The target is an excisionase family DNA binding protein from Micromonosporaceae, and the binder is a nanobody, each numbered sequentially along its chain.

Target sequence: METQSQDFVYTVAEAARQLKIGRTAMYELVMSGQVRSVTIGRSRRVPAKCIAEYLTQLLEQPADVPAAA
Starting binder, the first reference: QVQLQESGGGLVQAGGSLRLSCAGSGRTSSIAYMAWFRQAPGKEREFVSSIIPIDGTTVYRDSVKGRFTIARDNAANAVYLQMNSLKPEDTAVYYCAALSVSSGKVYWGQGTQVTVSS

The predicted pose of the binder on its target:
């Protein structure tokens, strides 16, 4: 699997907007390690590739499969 | 609820092209991520491509990179998969998936058949 345009980093607030969740929920994902992050200076940042990794992992979980309709 | 409908599948000769579309309807405001998967008979469903809407970050399965292009049309609540240089190995039912992180739900379309003849 190859990811493109992945040098971009976000603040926690920006990452929350990417995932369409609240900032507190995003902070919980980052602090629990579910979304990997880095520290740049005194600031916690979320790289775009870490967001893509998290989202891809969620879609690969077997809980939701196409229903026979 | 979110409903997804794929279209654009069909029969094509090797080397040909197809463009798949996935249209979302219903309560789509919480959808953070959309992706294409495929499943060939007797095989497990496999990831093909995805795009993050706000910055256009794209991810591709290695076997399709350079041949397939994913794009999103925010105005139409749609995602597209342009498939070029098709090979018989690409034959599968192609599914659109949409993820709501806030609800933890993944929504799937019914699938569209792509058949590549040699």
């Amino acid at each position: 699997m190859e990811t493109q345009s992945q040098d971009f980093v976000y603040t926690v607030a920006e990452a929350a907007r990417q995932l369409k969740i609240g900032r507190t929920a995003m902070y919980e994902l980052v602090m629990s390690g579910q979304v990997r992050s880095v520290t740049i200076g005194r600031s916690r940042r979320v790289p775009a590739k870490c967001i893509a990794e998290y989202l891809t992992q969620l879609l690969e979980q077997p809980a939701d499969v196409p229903a026979a309709a | 609820q979110v409903q997804l409908q794929e279209s654009g599948g069909g029969l094509v000769q090797a080397g040909g092209s197809l463009r798949l579309s996935c249209a979302g309807s219903g309560r789509t405001s919480s959808i953070a991520y959309m992706a294409w998967f495929r499943q060939a008979p007797g095989k497990e469903r496999e990831f093909v491509s995805s795009i993050i809407p706000i910055d256009g970050t794209t991810v591709y399965r290695d076997s399709v990179k350079g041949r397939f292009t994913i794009a999103r049309d925010n105005a139409a609540n749609a995602v597209y998969l342009q498939m070029n240089s098709l090979k018989p190995e690409d034959t599968a039912v192609y599914y659109c998936a949409a993820l709501s992180v806030s609800s933890g739900k993944v929504y799937w379309g019914q699938g569209t058949q792509v058949t590549v003849s040699s």

Every structure and every effect on binding described here comes from computation; none has been measured in an experiment.

Trial 1 changes two binder residues, I31 in CDR1 and V59 in CDR2. If I31L/V59G were made, would you call the result a stronger or weaker binder?

Prediction: Weaker. The reference stays as it is. Neither the old pair nor the new one is placed reliably against the target, so there are no contacts to explain the drop, and the two edits can't be separated.

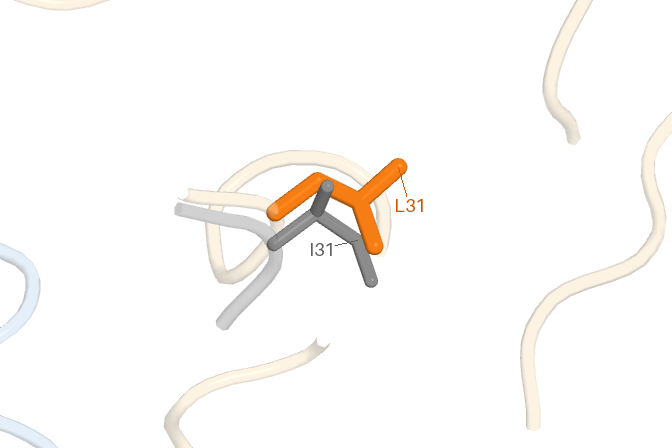
Close-up of I31L, with the old side chain in gray, the new one in orange and blue kept for target residues, none of which is close enough to be drawn. Here and below, any dashes link polar atoms that lie close in one sampled model; only those that persist from model to model count as bonds in the text.

Trial 2 pairs an edit in CDR2 with one in CDR3. Give me a call on I52M/V106K: keep, cut, or indifferent?

Prediction: Keep; binding improves, and both edits enter the reference. The starting pose is too uncertain for a before-and-after comparison. In the new one, the binder's M52 lies against the target's I51, while the side chain of K106 hydrogen-bonds to the backbone of target L58 and Q61 and rests on L59. A long, polar-tipped side chain plausibly suits that spot, though the pair shares the credit.

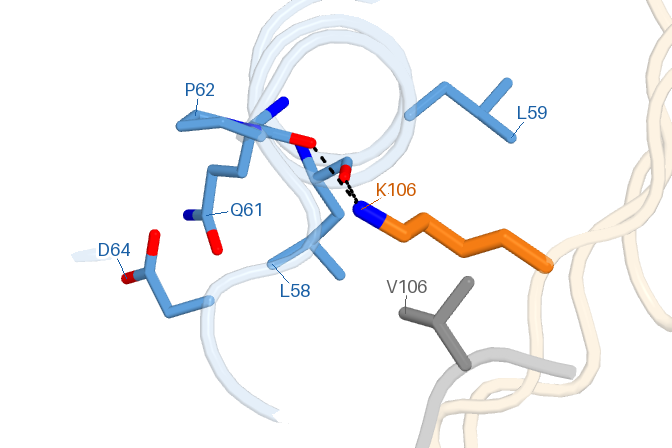
Close-up of V106K with target residues L58, L59, Q61, P62 and D64.

Trial 3 edits one CDR1 residue and two neighbors in CDR2. What's the effect of Y33A/I54T/D55S on binding to the target?

Prediction: Positive, and by a large margin; all three edits are carried forward. Yet many contacts shrink. Y33 touches target A52, L55 and L59, and A33 only L55. I54 touches Q18 and K20, and T54 only Q18. D55 loses its contacts with Q4 and Y10, including a hydrogen bond to Y10, but S55 keeps the backbone hydrogen bond to Q18. Elsewhere, A35 now meets L59 and F47 meets E60. Perhaps the smaller side chains relieve crowding; the trial can't say which edit matters most.

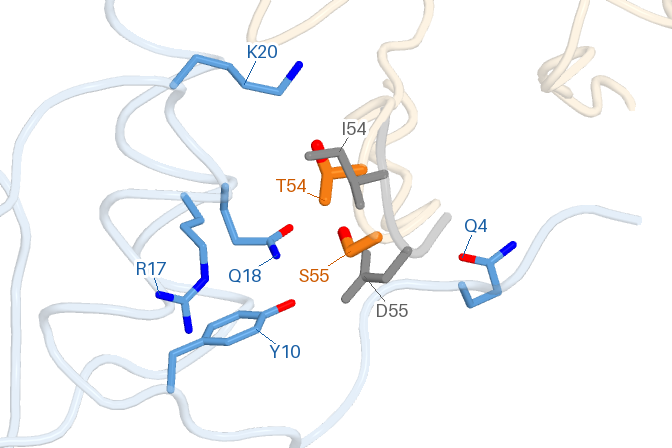
Close-up of D55S and I54T with target residues Q4, Y10, R17, Q18 and K20.

Trial 4 puts polar side chains in place of two nonpolar ones, in CDR2 and CDR3. Relative to the reference, would I51N/L99K be expected to raise or lower binding to the target?

Prediction: Lower it, most likely, and by a lot. The reference is unchanged. Before the edit, I51 has no lasting contact, while L99 sits among target L55, L58 and L59. Afterward, neither residue has a reliable placement. A charged lysine is probably a poor match for those three leucines, but I51N may contribute too.

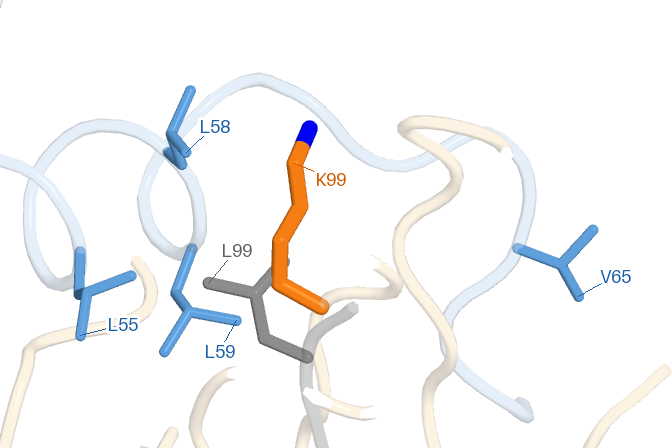
Close-up of L99K with target residues L55, L58, L59 and V65.

Trial 5 touches S30 in CDR1 and T58 in CDR2. Could you kindly advise me whether S30D/T58N weakens or strengthens the grip of this binder on the target?

Prediction: Neither; the grip is essentially unchanged, and so is the reference. Position 30 only grazes the target's K20, as serine or as aspartate. T58 leans on target E2, and N58 loses that contact. The flat result suggests that the E2 contact counts for little.

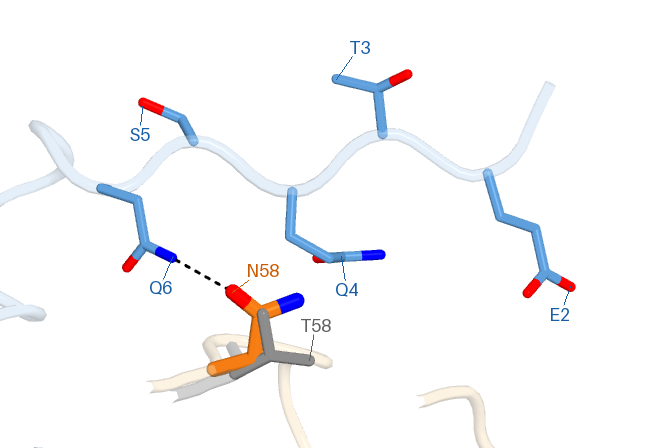
Close-up of T58N with target residues E2, T3, Q4, S5 and Q6.

Trial 6 returns to CDR2 with a single edit. If M52V were made, would you call the result a stronger or weaker binder?

Prediction: Stronger. V52 joins the reference. M52 spreads over target Q18, I51, A52 and L55; V52 keeps only A52 and L55. Around it, I31 regains a backbone hydrogen bond to K20 and T54 hydrogen-bonds to Q18, while A35 loses L59. A compact nonpolar side chain seems to suit this nonpolar spot better than a long one.

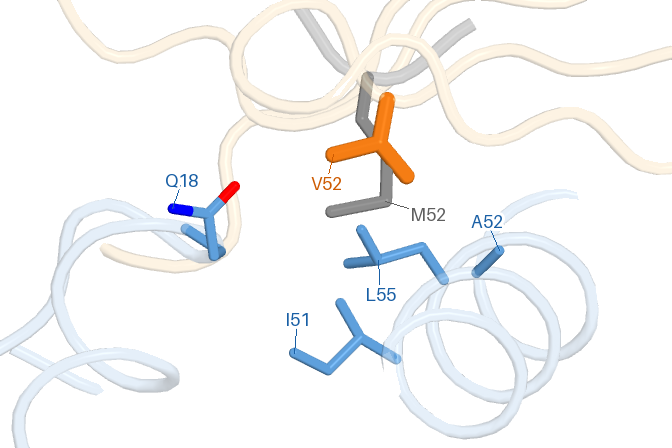
Close-up of M52V with target residues Q18, I51, A52 and L55.

Trial 7 stays in CDR2. Give me a call on T57V: keep, cut, or indifferent?

Prediction: Indifferent; binding is flat, and T57 stays in the reference. T57 rests on the target's A52, whereas V57 rests on Q6. One modest contact replaces another, which may be why little changes.

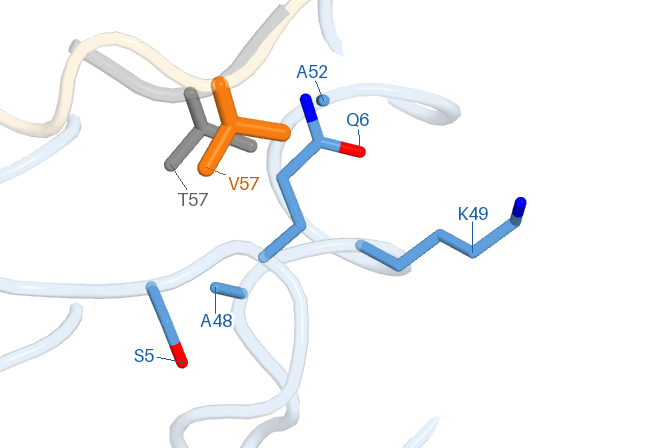
Close-up of T57V with target residues S5, Q6, A48, K49 and A52.

Trial 8 puts a large aromatic residue into CDR1. What's the effect of A35Y on binding to the target?

Prediction: Negative, strongly so. A35 stays in the reference. There it merely grazes target L59, while Y35 packs against T56 and L59 and hydrogen-bonds to the backbone of L55. But A32 loses L55, F47 loses E60, and S50 loses its hydrogen bond to T56. The likely reason is bulk: the ring gains contacts of its own while its neighbors lose theirs.

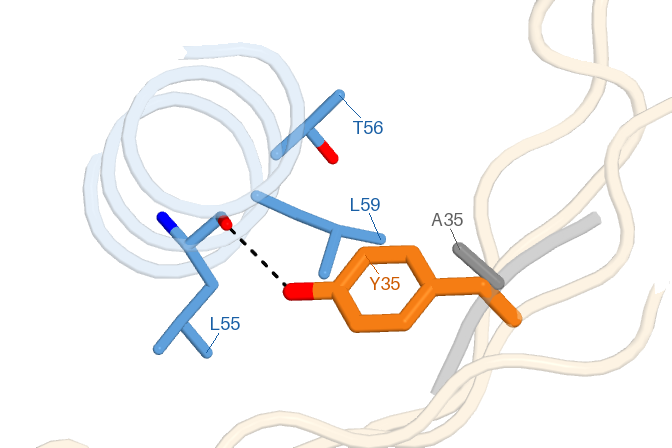
Close-up of A35Y with target residues L55, T56 and L59.

Trial 9 combines the edit from trial 7 with a new one beside it in CDR2. Relative to the reference, would P53L/T57V be expected to raise or lower binding to the target?

Prediction: Raise it, most likely; both edits are carried forward. V57 again trades target A52 for Q6. Since T57V alone is flat against this same reference, the gain appears to need P53L, by itself or in combination. Yet neither P53 nor L53 holds a lasting contact with the target, so the contacts leave the gain unexplained.

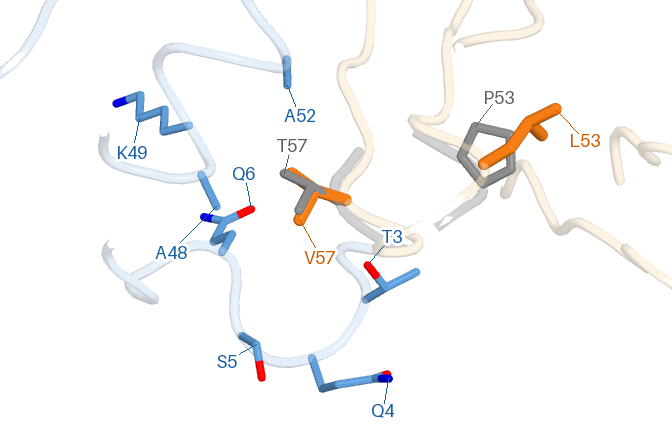
Close-up of T57V and P53L with target residues T3, Q4, S5, Q6, A48, K49 and A52.

Trial 10 lengthens a small CDR1 side chain. Could you kindly advise me whether A32M weakens or strengthens the grip of this binder on the target?

Prediction: Weakens it. A32 remains. It touches target L19 and L55; M32 keeps L19 but swaps L55 for K20. T54 gains hydrogen bonds to Q18, but I31 loses its backbone hydrogen bond to K20 and A35 loses L59. The longer side chain probably fits less well here.

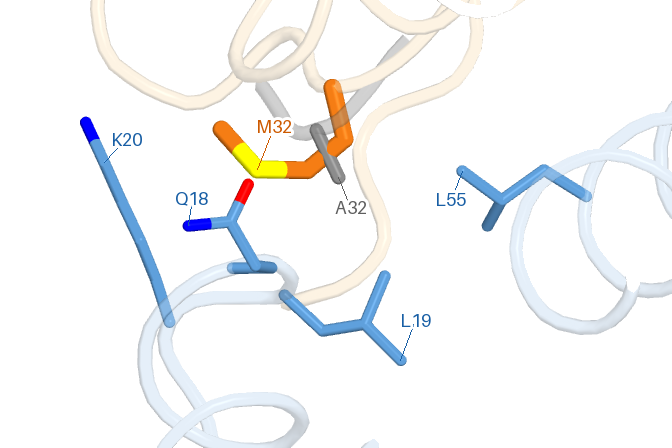
Close-up of A32M with target residues Q18, L19, K20 and L55.

Trial 11 places an aromatic ring in CDR2. If S55Y were made, would you call the result a stronger or weaker binder?

Prediction: Weaker, by a wide margin, so S55 stays. S55 offers just a backbone hydrogen bond to target Q18. Y55 packs against Y10, Q18, A48 and I51, and its side chain hydrogen-bonds to the backbone of A48. More contacts, then, but a worse prediction; the ring may simply be too big for this site.

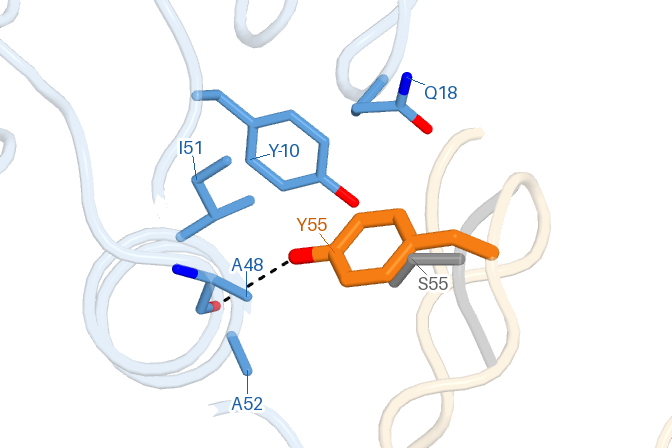
Close-up of S55Y with target residues Y10, Q18, A48, I51 and A52.

Trial 12 edits the start of CDR1. Give me a call on S29Q: keep, cut, or indifferent?

Prediction: Indifferent; binding is flat and the reference stands. Residue 29 reaches target K20 through a backbone hydrogen bond, and that bond is there with either side chain.

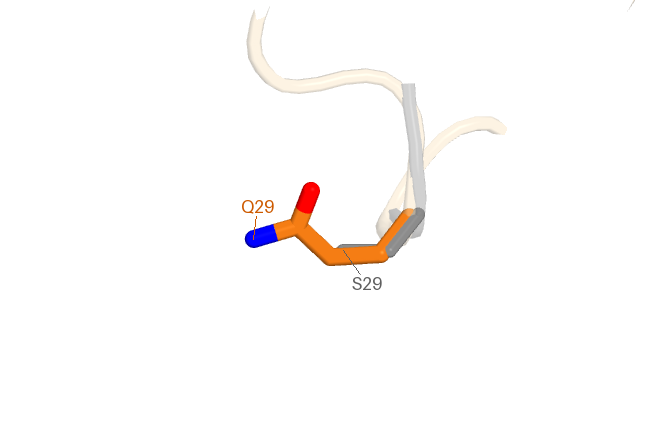
Close-up of S29Q, with no target residue close enough to be drawn.

Trial 13 installs three arginines, one in CDR1 and two in CDR3. What's the effect of S29R/K105R/K106R on binding to the target?

Prediction: Neutral. The reference keeps S29, K105 and K106. R29 retains the backbone hydrogen bond to K20. K105 forms a salt bridge with target D64, which R105 only grazes. R106 still rests on L59 and hydrogen-bonds to nearby target backbone, now at L59, Q61 and P62. Positive charge is preserved at both CDR3 positions, which may explain the tolerance.

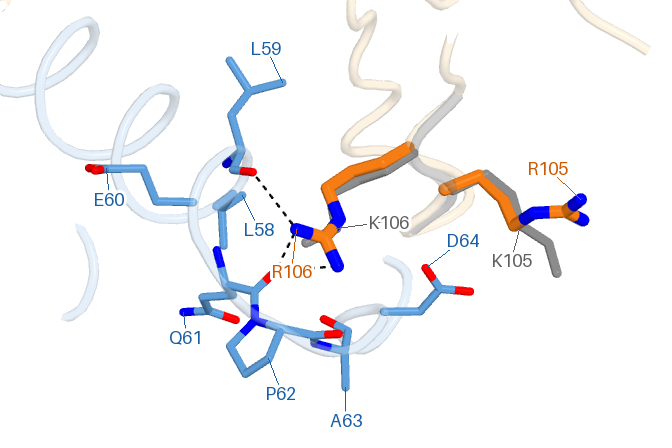
Close-up of K106R and K105R with target residues L58, L59, E60, Q61, P62, A63 and D64.

Trial 14 trims a CDR3 side chain. Relative to the reference, would L99V be expected to raise or lower binding to the target?

Prediction: Neither; it would likely leave binding unchanged, and L99 stays. V99 gives up target L55 but keeps L58 and L59. It is still nonpolar, which is probably what this leucine-rich patch asks for.

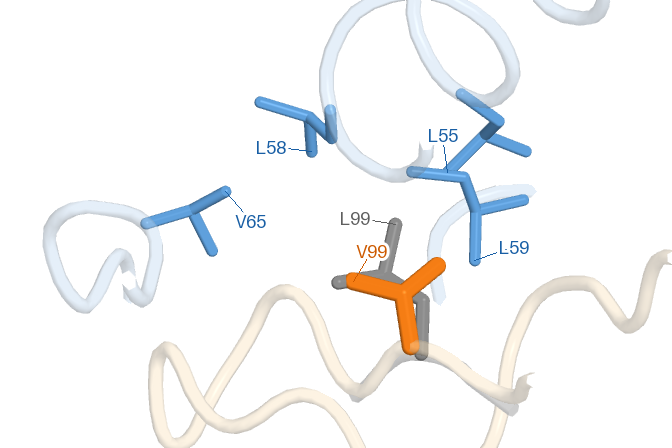
Close-up of L99V with target residues L55, L58, L59 and V65.

Trial 15 repeats that edit and adds one in CDR2. Could you kindly advise me whether T54I/L99V weakens or strengthens the grip of this binder on the target?

Prediction: Neither; the grip is essentially unchanged, as is the reference. V99 behaves as in trial 14. T54 touches target Q18, and I54 touches both Q18 and K20, an extra contact that brings no predicted gain.

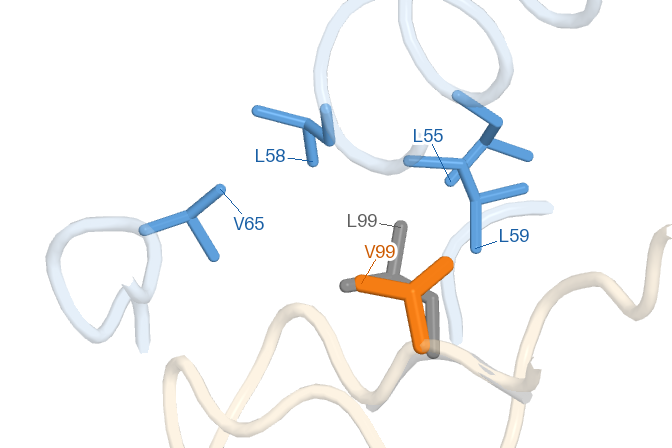
Close-up of L99V, made here alongside T54I, with target residues L55, L58, L59 and V65.

Trial 16 changes two adjacent CDR1 residues. If I31P/A32Y were made, would you call the result a stronger or weaker binder?

Prediction: Weaker, by a large margin; the reference holds. P31 loses the backbone hydrogen bond to target K20, and S29 loses its own. Y32 keeps L19 but not L55, and A35 loses L59. The bulk of Y32 may be partly to blame, as A32M also does poorly, but the proline's share can't be separated.

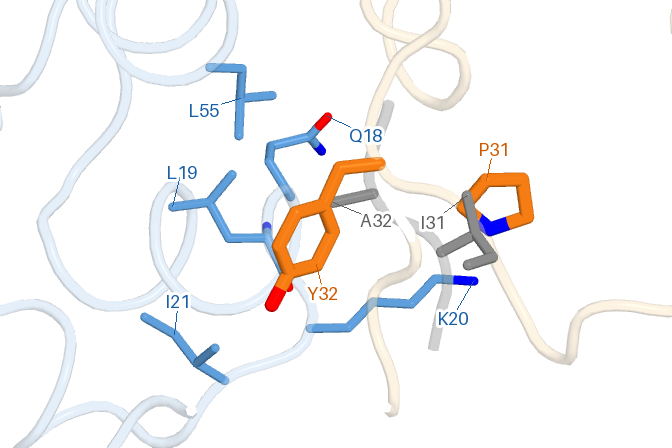
Close-up of A32Y and I31P with target residues Q18, L19, K20, I21 and L55.

The best design overall is therefore the reference set in trial 9, predicted to bind far better than the starting one. It carries Y33A, I52V, P53L, I54T, D55S, T57V and V106K.

Final binder: QVQLQESGGGLVQAGGSLRLSCAGSGRTSSIAAMAWFRQAPGKEREFVSSIVLTSGVTVYRDSVKGRFTIARDNAANAVYLQMNSLKPEDTAVYYCAALSVSSGKKYWGQGTQVTVSS

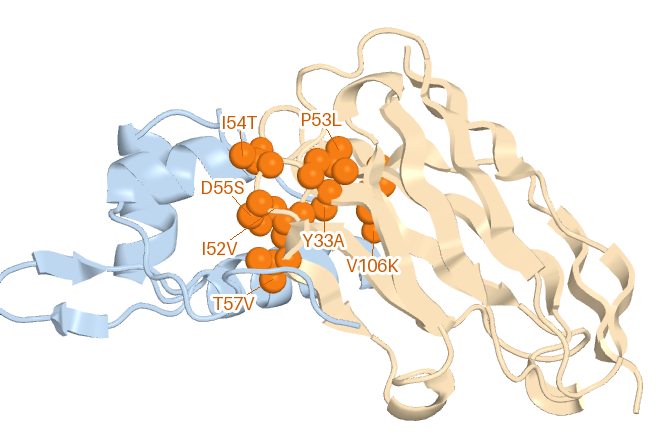
The whole final complex, with the target in pale blue, the binder in pale orange and the side chains that differ from the start as orange spheres.

So what does this target want from a binder? The predictions favor small side chains in CDR1 where it meets target L19, L55 and L59. Alanine serves at 32 and 35, and tyrosine at 35 is strongly disfavored. Alanine at 33 arrives within a winning trio, so its own share is uncertain. The backbone hydrogen bonds from 29 and 31 to target K20 look worth preserving, though no trial tests them alone.

In CDR2, position 52 favors compact, nonpolar valine against target A52 and L55. Position 55 favors small serine over tyrosine. Leucine at 53 appears helpful for reasons the contacts don't show, while 54 and 57 tolerate either a polar or a nonpolar side chain.

In CDR3, position 99 wants a nonpolar side chain, leucine or valine, against target L55, L58 and L59; lysine there does badly, though only in company with I51N. Positions 105 and 106 accept lysine or arginine near the stretch from L58 to D64.

Above all, avoid bulk in the tight spots and charge among the leucines, and don't take extra contacts as proof of a better predicted binder.